# Substitutions in a nanobody designed against an Lrp family regulator

The binder covered a surface formed by a helix, the loop that follows it and an adjoining strand. The target was a DNA-binding Lrp family transcriptional regulator from Paracoccaceae, and the binder was a 114-residue nanobody (VHH). Nothing was measured at the bench: all structures and outcomes were computational predictions.

Target sequence: MNCVFIQLRCRPGRTYEVADAIYDREFASELYSTSGEYDLMLKVYIPEDEDIGRYINERILDIPHVDRSLTTLTFRAF

Starting nanobody: QVQLQESGGGLVQAGGSLRLSCAASGSTSPFEYVGWYRQAPGKQREFVAISYNGNPEYAGSVKGRFTISRDNAKNTVYLQMNSLEPEDTAVYYCNVYRNLEGYWGQGTQVTVSA

Structure prediction before any mutation:
């Protein structure tokens, strides 16, 4: 399993709706609201044989009110 | 810094055609993942078409009528919509993903009259 972090920027006033949609889809191991440029932080484990971009986009592309995403790859947990 | 602008929507009679465009500004790299989604009033947003590494996939309801394409030199994604039906009436959204970043457009209205 590869661990990645996904930050989402949501349309103003819509962050809880996006969070609910993510929660219902049960693919994120952790979900937080955050300060700064982005509104949500997801921790996601991706099977090593999956294409990361396809895996993520298949799970978030149809969620209304998402404006931008940023995926951060990880290499080692300590 | 990347902005997406959908265009090409409007009113069309059933059986007609429209070509939607989604232009990315502030970008110089090709898209890895491009997609079109739509949302009709009172319905959930639904998948229409995606293209990943040149391999298109379509929702069953539009297969054979809609074609996704792209022009990487212009950083533009297209959706050719033929044989339009009133059930195709919706706001259409484009989305792109590249270099670990995803971007969504604001949407363009398509209305198909009987």
């Amino acid at each position: 399993m590869n661990c990645v972090f996904i930050q989402l920027r949501c349309r103003p006033g819509r962050t809880y709706e996006v969070a609910d949609a993510i929660y219902d889809r049960e693919f994120a191991s952790e979900l937080y609201s955050t300060s700064g440029e982005y509104d949500l932080m997801l921790k996601v484990y991706i099977p090593e044989d999956e294409d990361i971009g396809r895996y993520i986009n298949e799970r978030i592309l149809d969620i209304p009110h998402v404006d931008r995403s940023l995926t951060t790859l990880t290499f080692r947990a300590f | 810094q990347v902005q997406l602008q959908e265009s090409g929507g409007g009113l069309v009679q059933a059986g007609g055609s429209l070509r939607l465009s989604c232009a990315a500004s502030g970008s110089t790299s090709p898209f890895e993942y491009v997609g079109w989604y739509r949302q009709a009033p009172g319905k959930q947003r639904e998948f229409v078409a995606i293209s990943y590494n040149g391999n298109p996939e379509y929702a069953g309801s539009v297969k054979g009528r809609f074609t996704i394409s792209r022009d990487n030199a212009k950083n533009t994604v297209y959706l050719q919509m033929n044989s339009l039906e009133p059930e195709d009436t919706a706001v259409y959204y484009c989305n792109v993903y590249r270099n670990l970043e995803g971007y969504w457009g604001q949407g363009t209205q398509v209305t198909v009259s009987a």

Residues are numbered sequentially along each chain, not by an antibody scheme. Each step made substitutions in the nanobody and was compared with the current lead, the best design up to that point, which at first was the starting sequence.

## 1. Tyr33 to Asn

Tyr33, in CDR1, packed against target Asn57 and Leu61. In predicted binding, Tyr33 to Asn lost to the current lead. Asparagine only grazed target Gly53 and Asn57, and binder Tyr97 lost its contacts with target Asn57 and Thr71. The small polar side chain probably left the helix poorly covered.

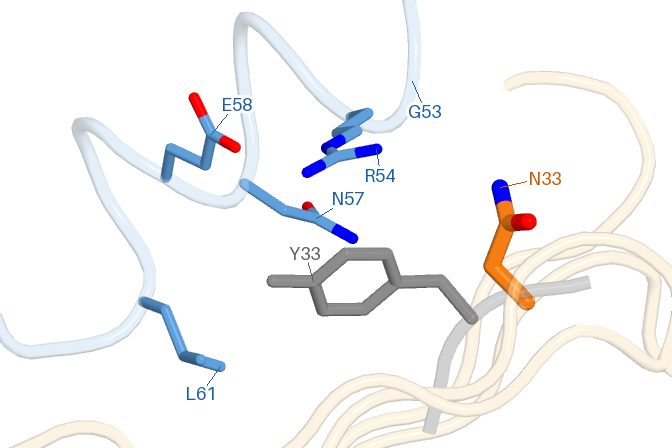
Tyr33 to Asn near target Asn57 and Leu61, with the old side chain gray, the new one orange and target residues blue. Throughout, dashed lines are the polar contacts of just the one model drawn; the text goes by what most predictions agree on, which may be fewer bonds.

## 2. Tyr52 to Arg and Tyr97 to Thr

Tyr52, in CDR2, hydrogen-bonded to target Asp51 and packed against Asp51 and Arg54. Tyr97, in CDR3, lay against target Gly53 and Asn57 and hydrogen-bonded to Thr71. With arginine and threonine in their places, the nanobody was predicted to stick less well than the current lead. No reliable pose emerged, and the effects of removing the two rings could not be separated.

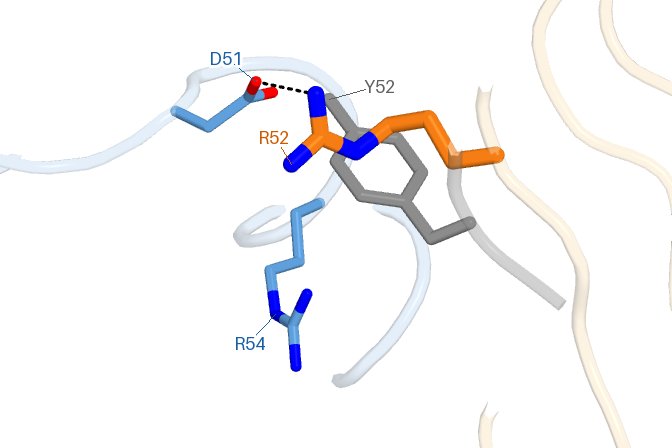
Tyr52 to Arg beside target Asp51 and Arg54.

## 3. Gly102 to Trp

Gly102, in CDR3, hydrogen-bonded through its backbone to target Ser69, in the strand. Introducing tryptophan gave much looser predicted binding. The model could not place the nanobody with confidence. Such close backbone pairing probably left no room for a bulky indole.

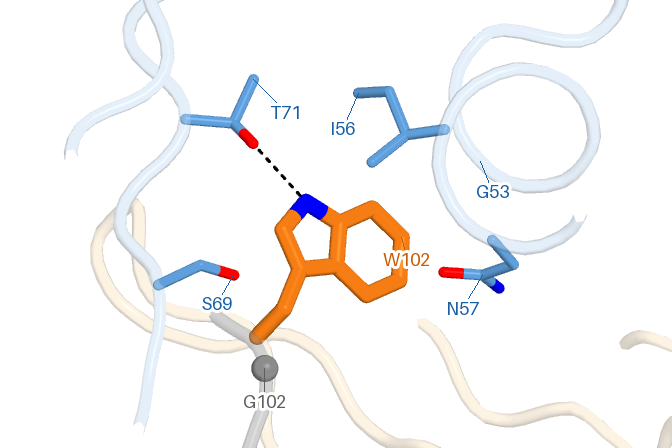
Gly102 to Trp with target Asn57, Ser69 and Thr71.

## 4. Tyr52 to Lys and Glu101 to Met

Tyr52 contacted target Asp51 and Arg54, while Glu101, in CDR3, rested on target Leu70. Together, the substitutions to lysine and methionine counted as a loss for predicted binding. Lysine formed a salt bridge with Asp51, and methionine still touched Leu70. An exposed ion pair may have been a poor trade for the ring's packing, although neither substitution was tested alone.

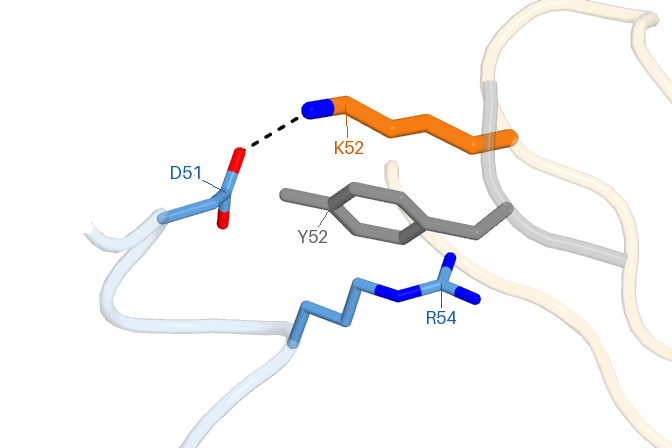
Tyr52 to Lys beside target Asp51 and Arg54.

## 5. Gly102 to Ser

Gly102, whose backbone paired with target Ser69, was given a small polar side chain. The serine variant was predicted to engage the target less tightly than the current lead. Its pose was uncertain, but the result suggested that even a small side chain was hard to accommodate here.

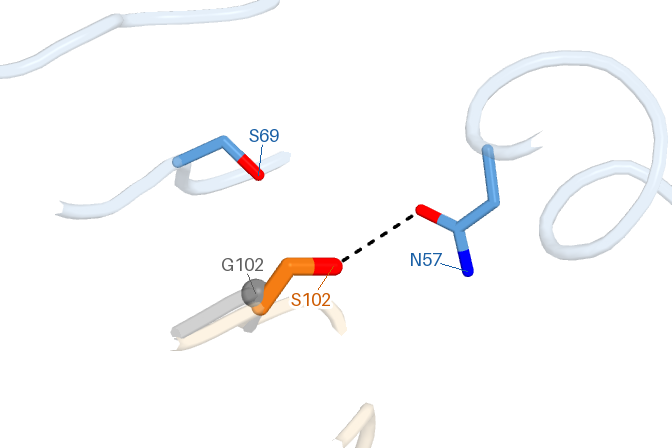
Gly102 to Ser near target Asn57 and Ser69.

## 6. Tyr97 to Ser

Tyr97 reached from Gly53 and Asn57 in the target helix to Thr71 in the strand. Tyr97 to Ser was expected to lower affinity. Serine hydrogen-bonded to Asn57 but kept none of the ring's packing, and that bond apparently could not make up for the lost surface.

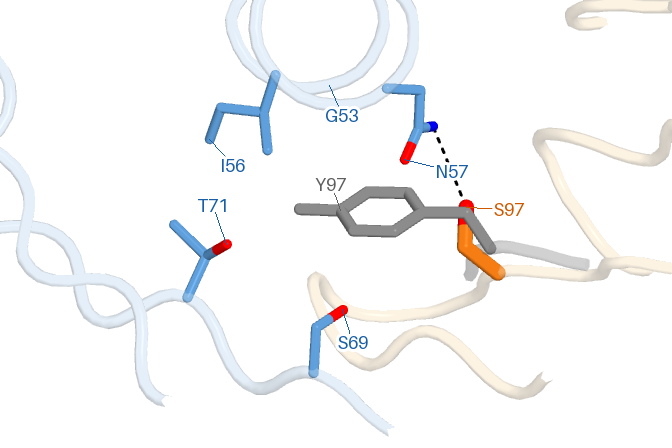
Tyr97 to Ser among target Gly53, Asn57 and Thr71.

## 7. Tyr33 to Phe

Tyr33 lay against target Asn57 and Leu61, and phenylalanine is the same ring without the hydroxyl. Against the current lead, the advantage in predicted binding went to the variant, and Phe33 was carried forward. The ring packed on the same residues, so the contacts did not explain the gain. One possibility was that the hydroxyl had been partly buried without a good partner.

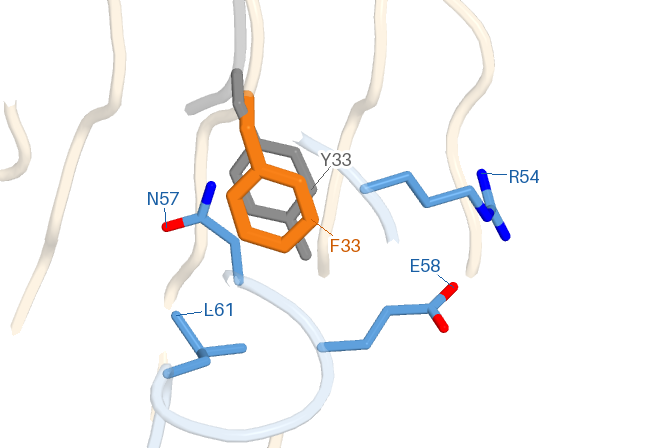
Tyr33 to Phe with target Arg54, Asn57, Glu58 and Leu61.

## 8. Tyr52 to Phe

Tyr52 packed on target Asp51 and Arg54 and hydrogen-bonded to Asp51. The nanobody bearing phenylalanine here was predicted to stick far less well than the current lead. No dependable pose was found. Since only the hydroxyl had been removed, its bond to the aspartate probably helped to anchor CDR2.

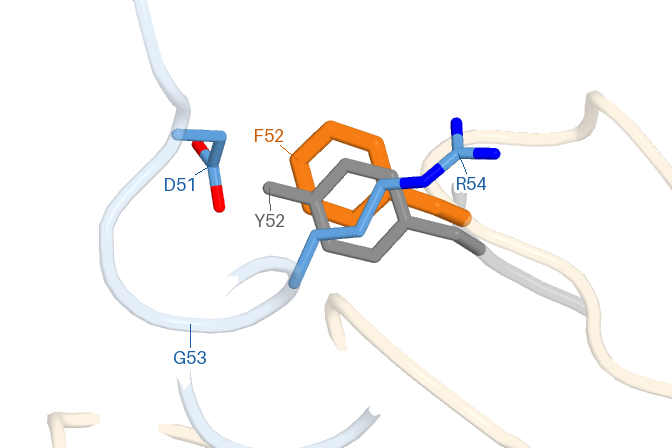
Tyr52 to Phe near target Asp51, Gly53 and Arg54.

## 9. Phe33 to Tyr and Leu100 to Gly

Phe33 contacted target Asn57 and Leu61. Leu100, in CDR3, paired its backbone with target Thr71 and packed against Thr71 and Leu73. Introducing tyrosine and glycine together greatly loosened predicted binding, and the complex could not be modelled reliably. Tyr33 reversed the gain of step 7, while glycine probably added to the loss by uncovering Leu73 and making the loop more flexible.

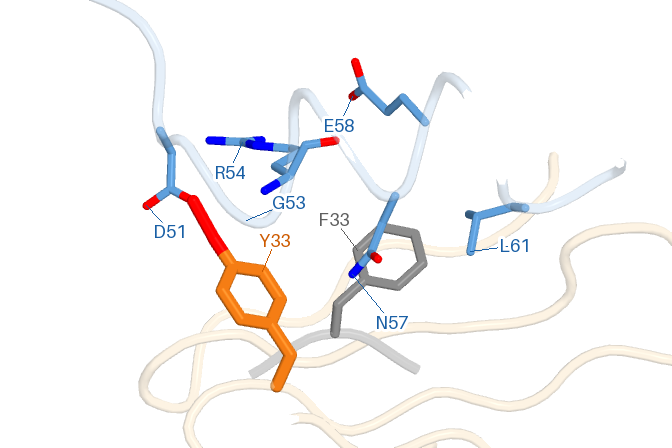
Phe33 to Tyr with target Arg54, Asn57, Glu58 and Leu61.

## 10. Tyr97 to Glu

Tyr97 covered target Gly53 and Asn57 and hydrogen-bonded to Thr71. Its replacement by glutamate amounted to a large loss for predicted binding, with no trustworthy pose. Like serine, glutamate lacked the ring, and it may also have been costly to bury its charge among neutral residues.

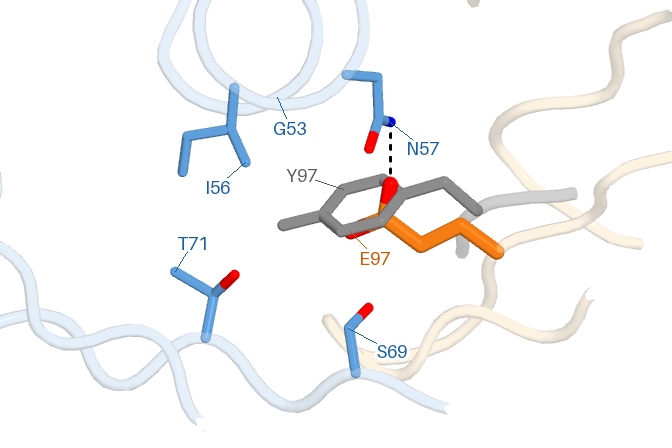
Tyr97 to Glu among target Gly53, Asn57 and Thr71.

## 11. Gly102 to Asn

Gly102 held target Ser69 through backbone hydrogen bonds alone. With asparagine there, the nanobody was predicted to engage the target less tightly than the current lead. Asparagine kept the backbone pairing and hydrogen-bonded to target Asn57 and Ser69, but binder Tyr97 lost its contacts with Asn57 and Thr71. Crowding was the likely cause, consistent with the tryptophan and serine results.

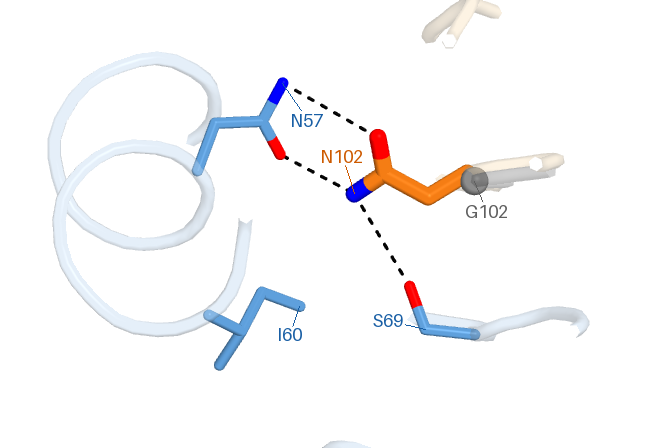
Gly102 to Asn with target Asn57, Ile60 and Ser69.

## 12. Ile50 to Tyr

Ile50, in CDR2, made only glancing contact with target Leu61. Ile50 to Tyr was expected to raise affinity, and it joined Phe33 in the current lead. Tyrosine packed on target Glu58 and Leu61 and hydrogen-bonded to Glu58, so its longer reach probably accounted for the gain.

Elsewhere, binder Phe47 met target Leu61, Tyr52 met target Gly53, and Arg45 bonded to the backbone of target Asp62. The salt bridge from binder Glu57 to target Arg54 and the hydrogen bond from Tyr97 to target Thr71 disappeared, suggesting that neither was essential.

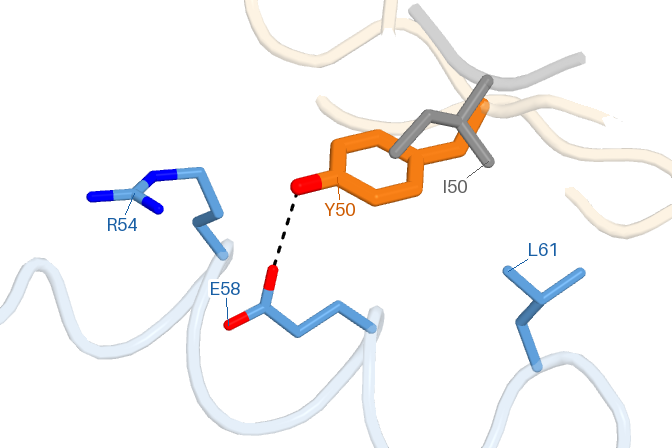
Ile50 to Tyr beside target Arg54, Glu58 and Leu61.

## 13. Phe33 to Lys and Leu100 to Met

Phe33 now packed against target Asn57, Glu58 and Leu61, and Leu100 against target Thr71 and Leu73. Between the lysine and methionine variant and the current lead, predicted binding strongly favored the lead. The variant had no well-defined pose. Putting a charge in place of the ring on Leu61 seemed the likelier cause, but methionine could not be excluded.

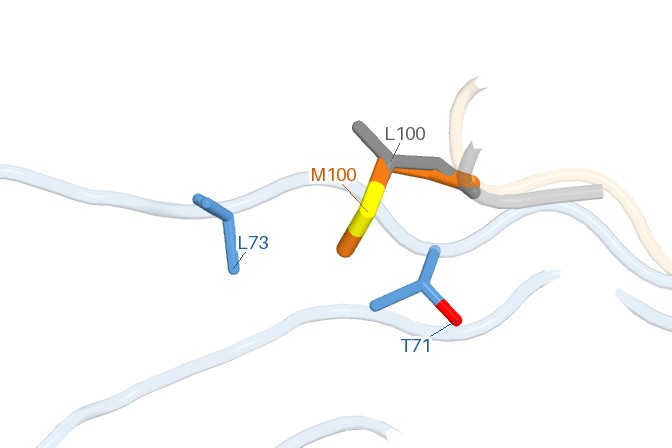
Leu100 to Met near target Thr71 and Leu73.

## 14. Leu100 to Phe

Leu100 paired with the backbone of target Thr71 and leaned on Thr71 and Leu73. The nanobody bearing phenylalanine was predicted to stick about as well as the current lead, which was retained. The ring reproduced leucine's contacts, suggesting that this patch accepted a larger hydrophobic group without rewarding it.

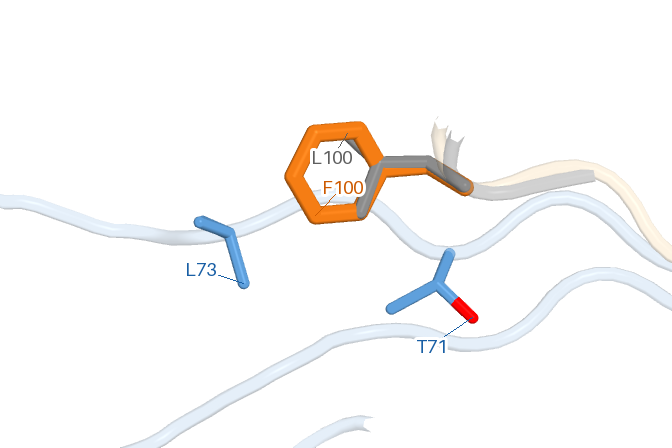
Leu100 to Phe near target Thr71 and Leu73.

## 15. Phe33 to Tyr and Gly35 to Pro

Phe33 lay on target Asn57, Glu58 and Leu61, and its CDR1 neighbor Gly35 scarcely reached Leu61. Introducing tyrosine and proline loosened predicted binding. Proline packed on Leu61, while tyrosine shifted to target Gly53, Arg54 and Asn57 and bonded to the Arg54 backbone.

Binder Asn95 and Trp104 gained hydrogen bonds to the target loop, and Tyr97 regained its bond to target Thr71, but Phe47 left Leu61 and Arg45 lost its bond to target Asp62. The ring's move away from Leu61 may have outweighed the gains, although this step could not separate the two substitutions.

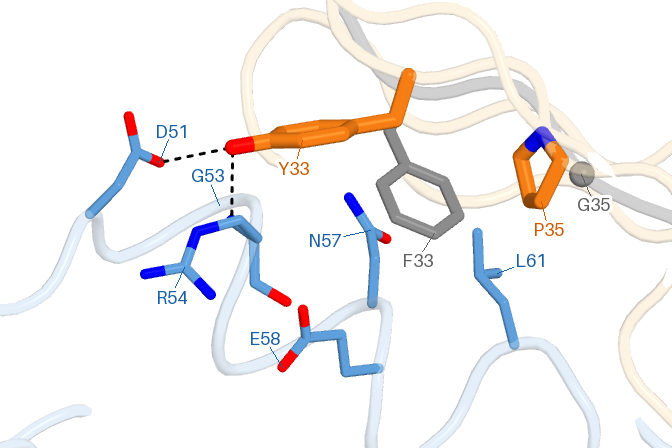
Phe33 to Tyr and Gly35 to Pro with target Arg54, Asn57, Glu58 and Leu61.

## 16. Glu101 to Val

Glu101 rested on target Leu70, along the strand. Glu101 to Val was judged a loss for predicted binding. Valine touched target Arg68 instead, binder Trp104 lost its backbone bond to target Asp67, and Tyr50 came off target Leu61. As with methionine in step 4, an acid near Arg68 had been removed, which may have reduced charge complementarity, though no salt bridge had been seen there.

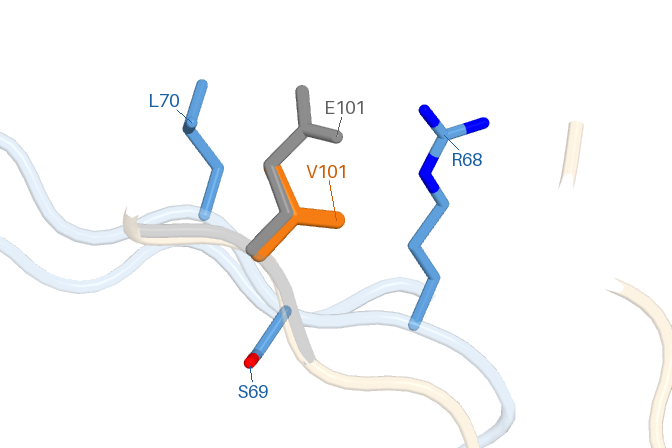
Glu101 to Val along target Arg68, Ser69 and Leu70.

## 17. Phe33 to Tyr

Phe33, packed on target Asn57, Glu58 and Leu61, was returned to tyrosine with no other substitution. The variant was predicted to engage the target far less tightly than the current lead, and its placement was unreliable. This agreed with step 7, and the larger effect suggested that Tyr50 made the hydroxyl harder to accommodate. Pro35 may have partly relieved that problem in step 15.

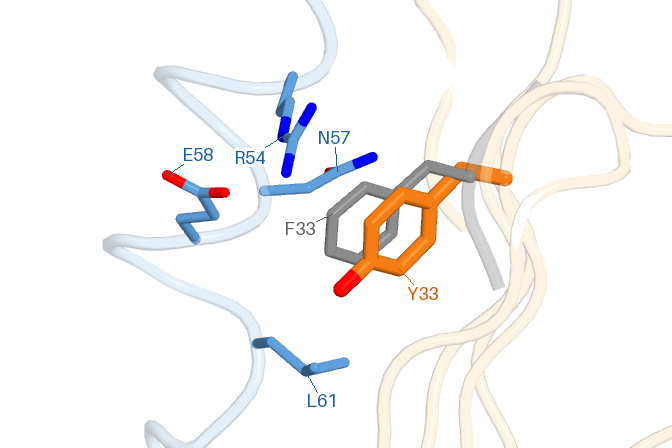
Phe33 to Tyr with target Arg54, Asn57, Glu58 and Leu61.

## 18. Leu100 to Tyr

Leu100 covered target Thr71 and Leu73 and shared a backbone bond with Thr71. Leu100 to Tyr was expected to leave affinity essentially intact, and the current lead was kept. Tyrosine preserved these contacts, as phenylalanine had, and its hydroxyl found no target partner, probably remaining in solvent.

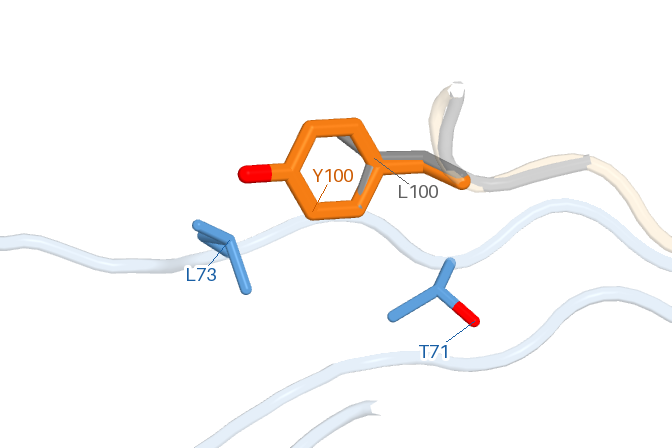
Leu100 to Tyr near target Thr71 and Leu73.

## 19. Asn95 to Ser and Leu100 to Phe

Asn95, in CDR3, packed on target Leu61, and Leu100 on target Thr71 and Leu73. Against the current lead, the variant with serine and phenylalanine held a large advantage in predicted binding, and both were kept. Serine still packed on Leu61 and also hydrogen-bonded to its backbone, while phenylalanine retained leucine's contacts. Binder Trp104 gained a bond to the backbone of target Ile63. Binder Arg45 moved away from the like-charged target Arg25 and lost its bond to Asp62, and Phe47 left Leu61.

Because Phe100 alone had been neutral, Ser95 probably drove the gain, alone or in concert with it. Similar contact changes appeared in step 15, so they were not a full explanation; the smaller side chain may have let the target loop seat more snugly.

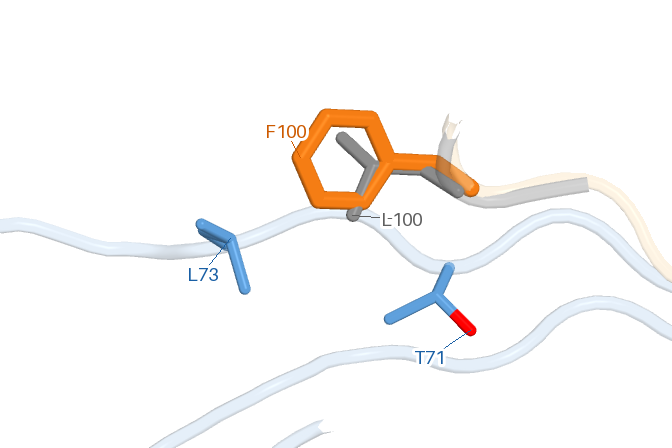
Leu100 to Phe near target Thr71 and Leu73.

## What the predictions favored at this surface

The best design overall carried Tyr33 to Phe, Ile50 to Tyr, Asn95 to Ser and Leu100 to Phe. It was predicted to bind far better than the starting nanobody, with a confidently modelled interface.

Final nanobody: QVQLQESGGGLVQAGGSLRLSCAASGSTSPFEFVGWYRQAPGKQREFVAYSYNGNPEYAGSVKGRFTISRDNAKNTVYLQMNSLEPEDTAVYYCSVYRNFEGYWGQGTQVTVSA

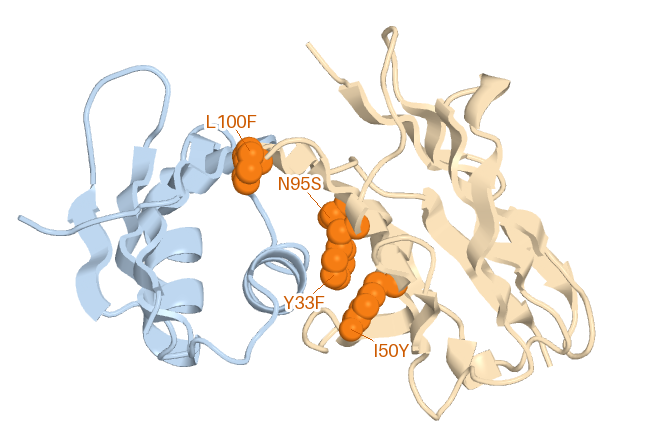
The final complex, with the target pale blue, the nanobody pale orange and side chains that differ from the start as orange spheres.

Target Leu61 was the center of the interface, surrounded by binder Phe33, Ser95 and the untested framework residues Tyr37 and Trp104. The predictions favored a ring without a hydroxyl at binder position 33 and, less certainly, a small hydrogen-bond donor at 95. They favored tyrosines at 50 and 52, whose hydroxyls reached target Glu58 and Asp51, and an aromatic ring at 97 against target Asn57.

Along the target strand, the models favored backbone pairing with Ser69 and Thr71, with glycine at binder position 102, glutamate retained at 101, and leucine or an aromatic residue at 100 over target Leu73. They disfavored every side chain tried at 102, loss of the Tyr52 hydroxyl, and small or charged replacements for the rings covering the helix.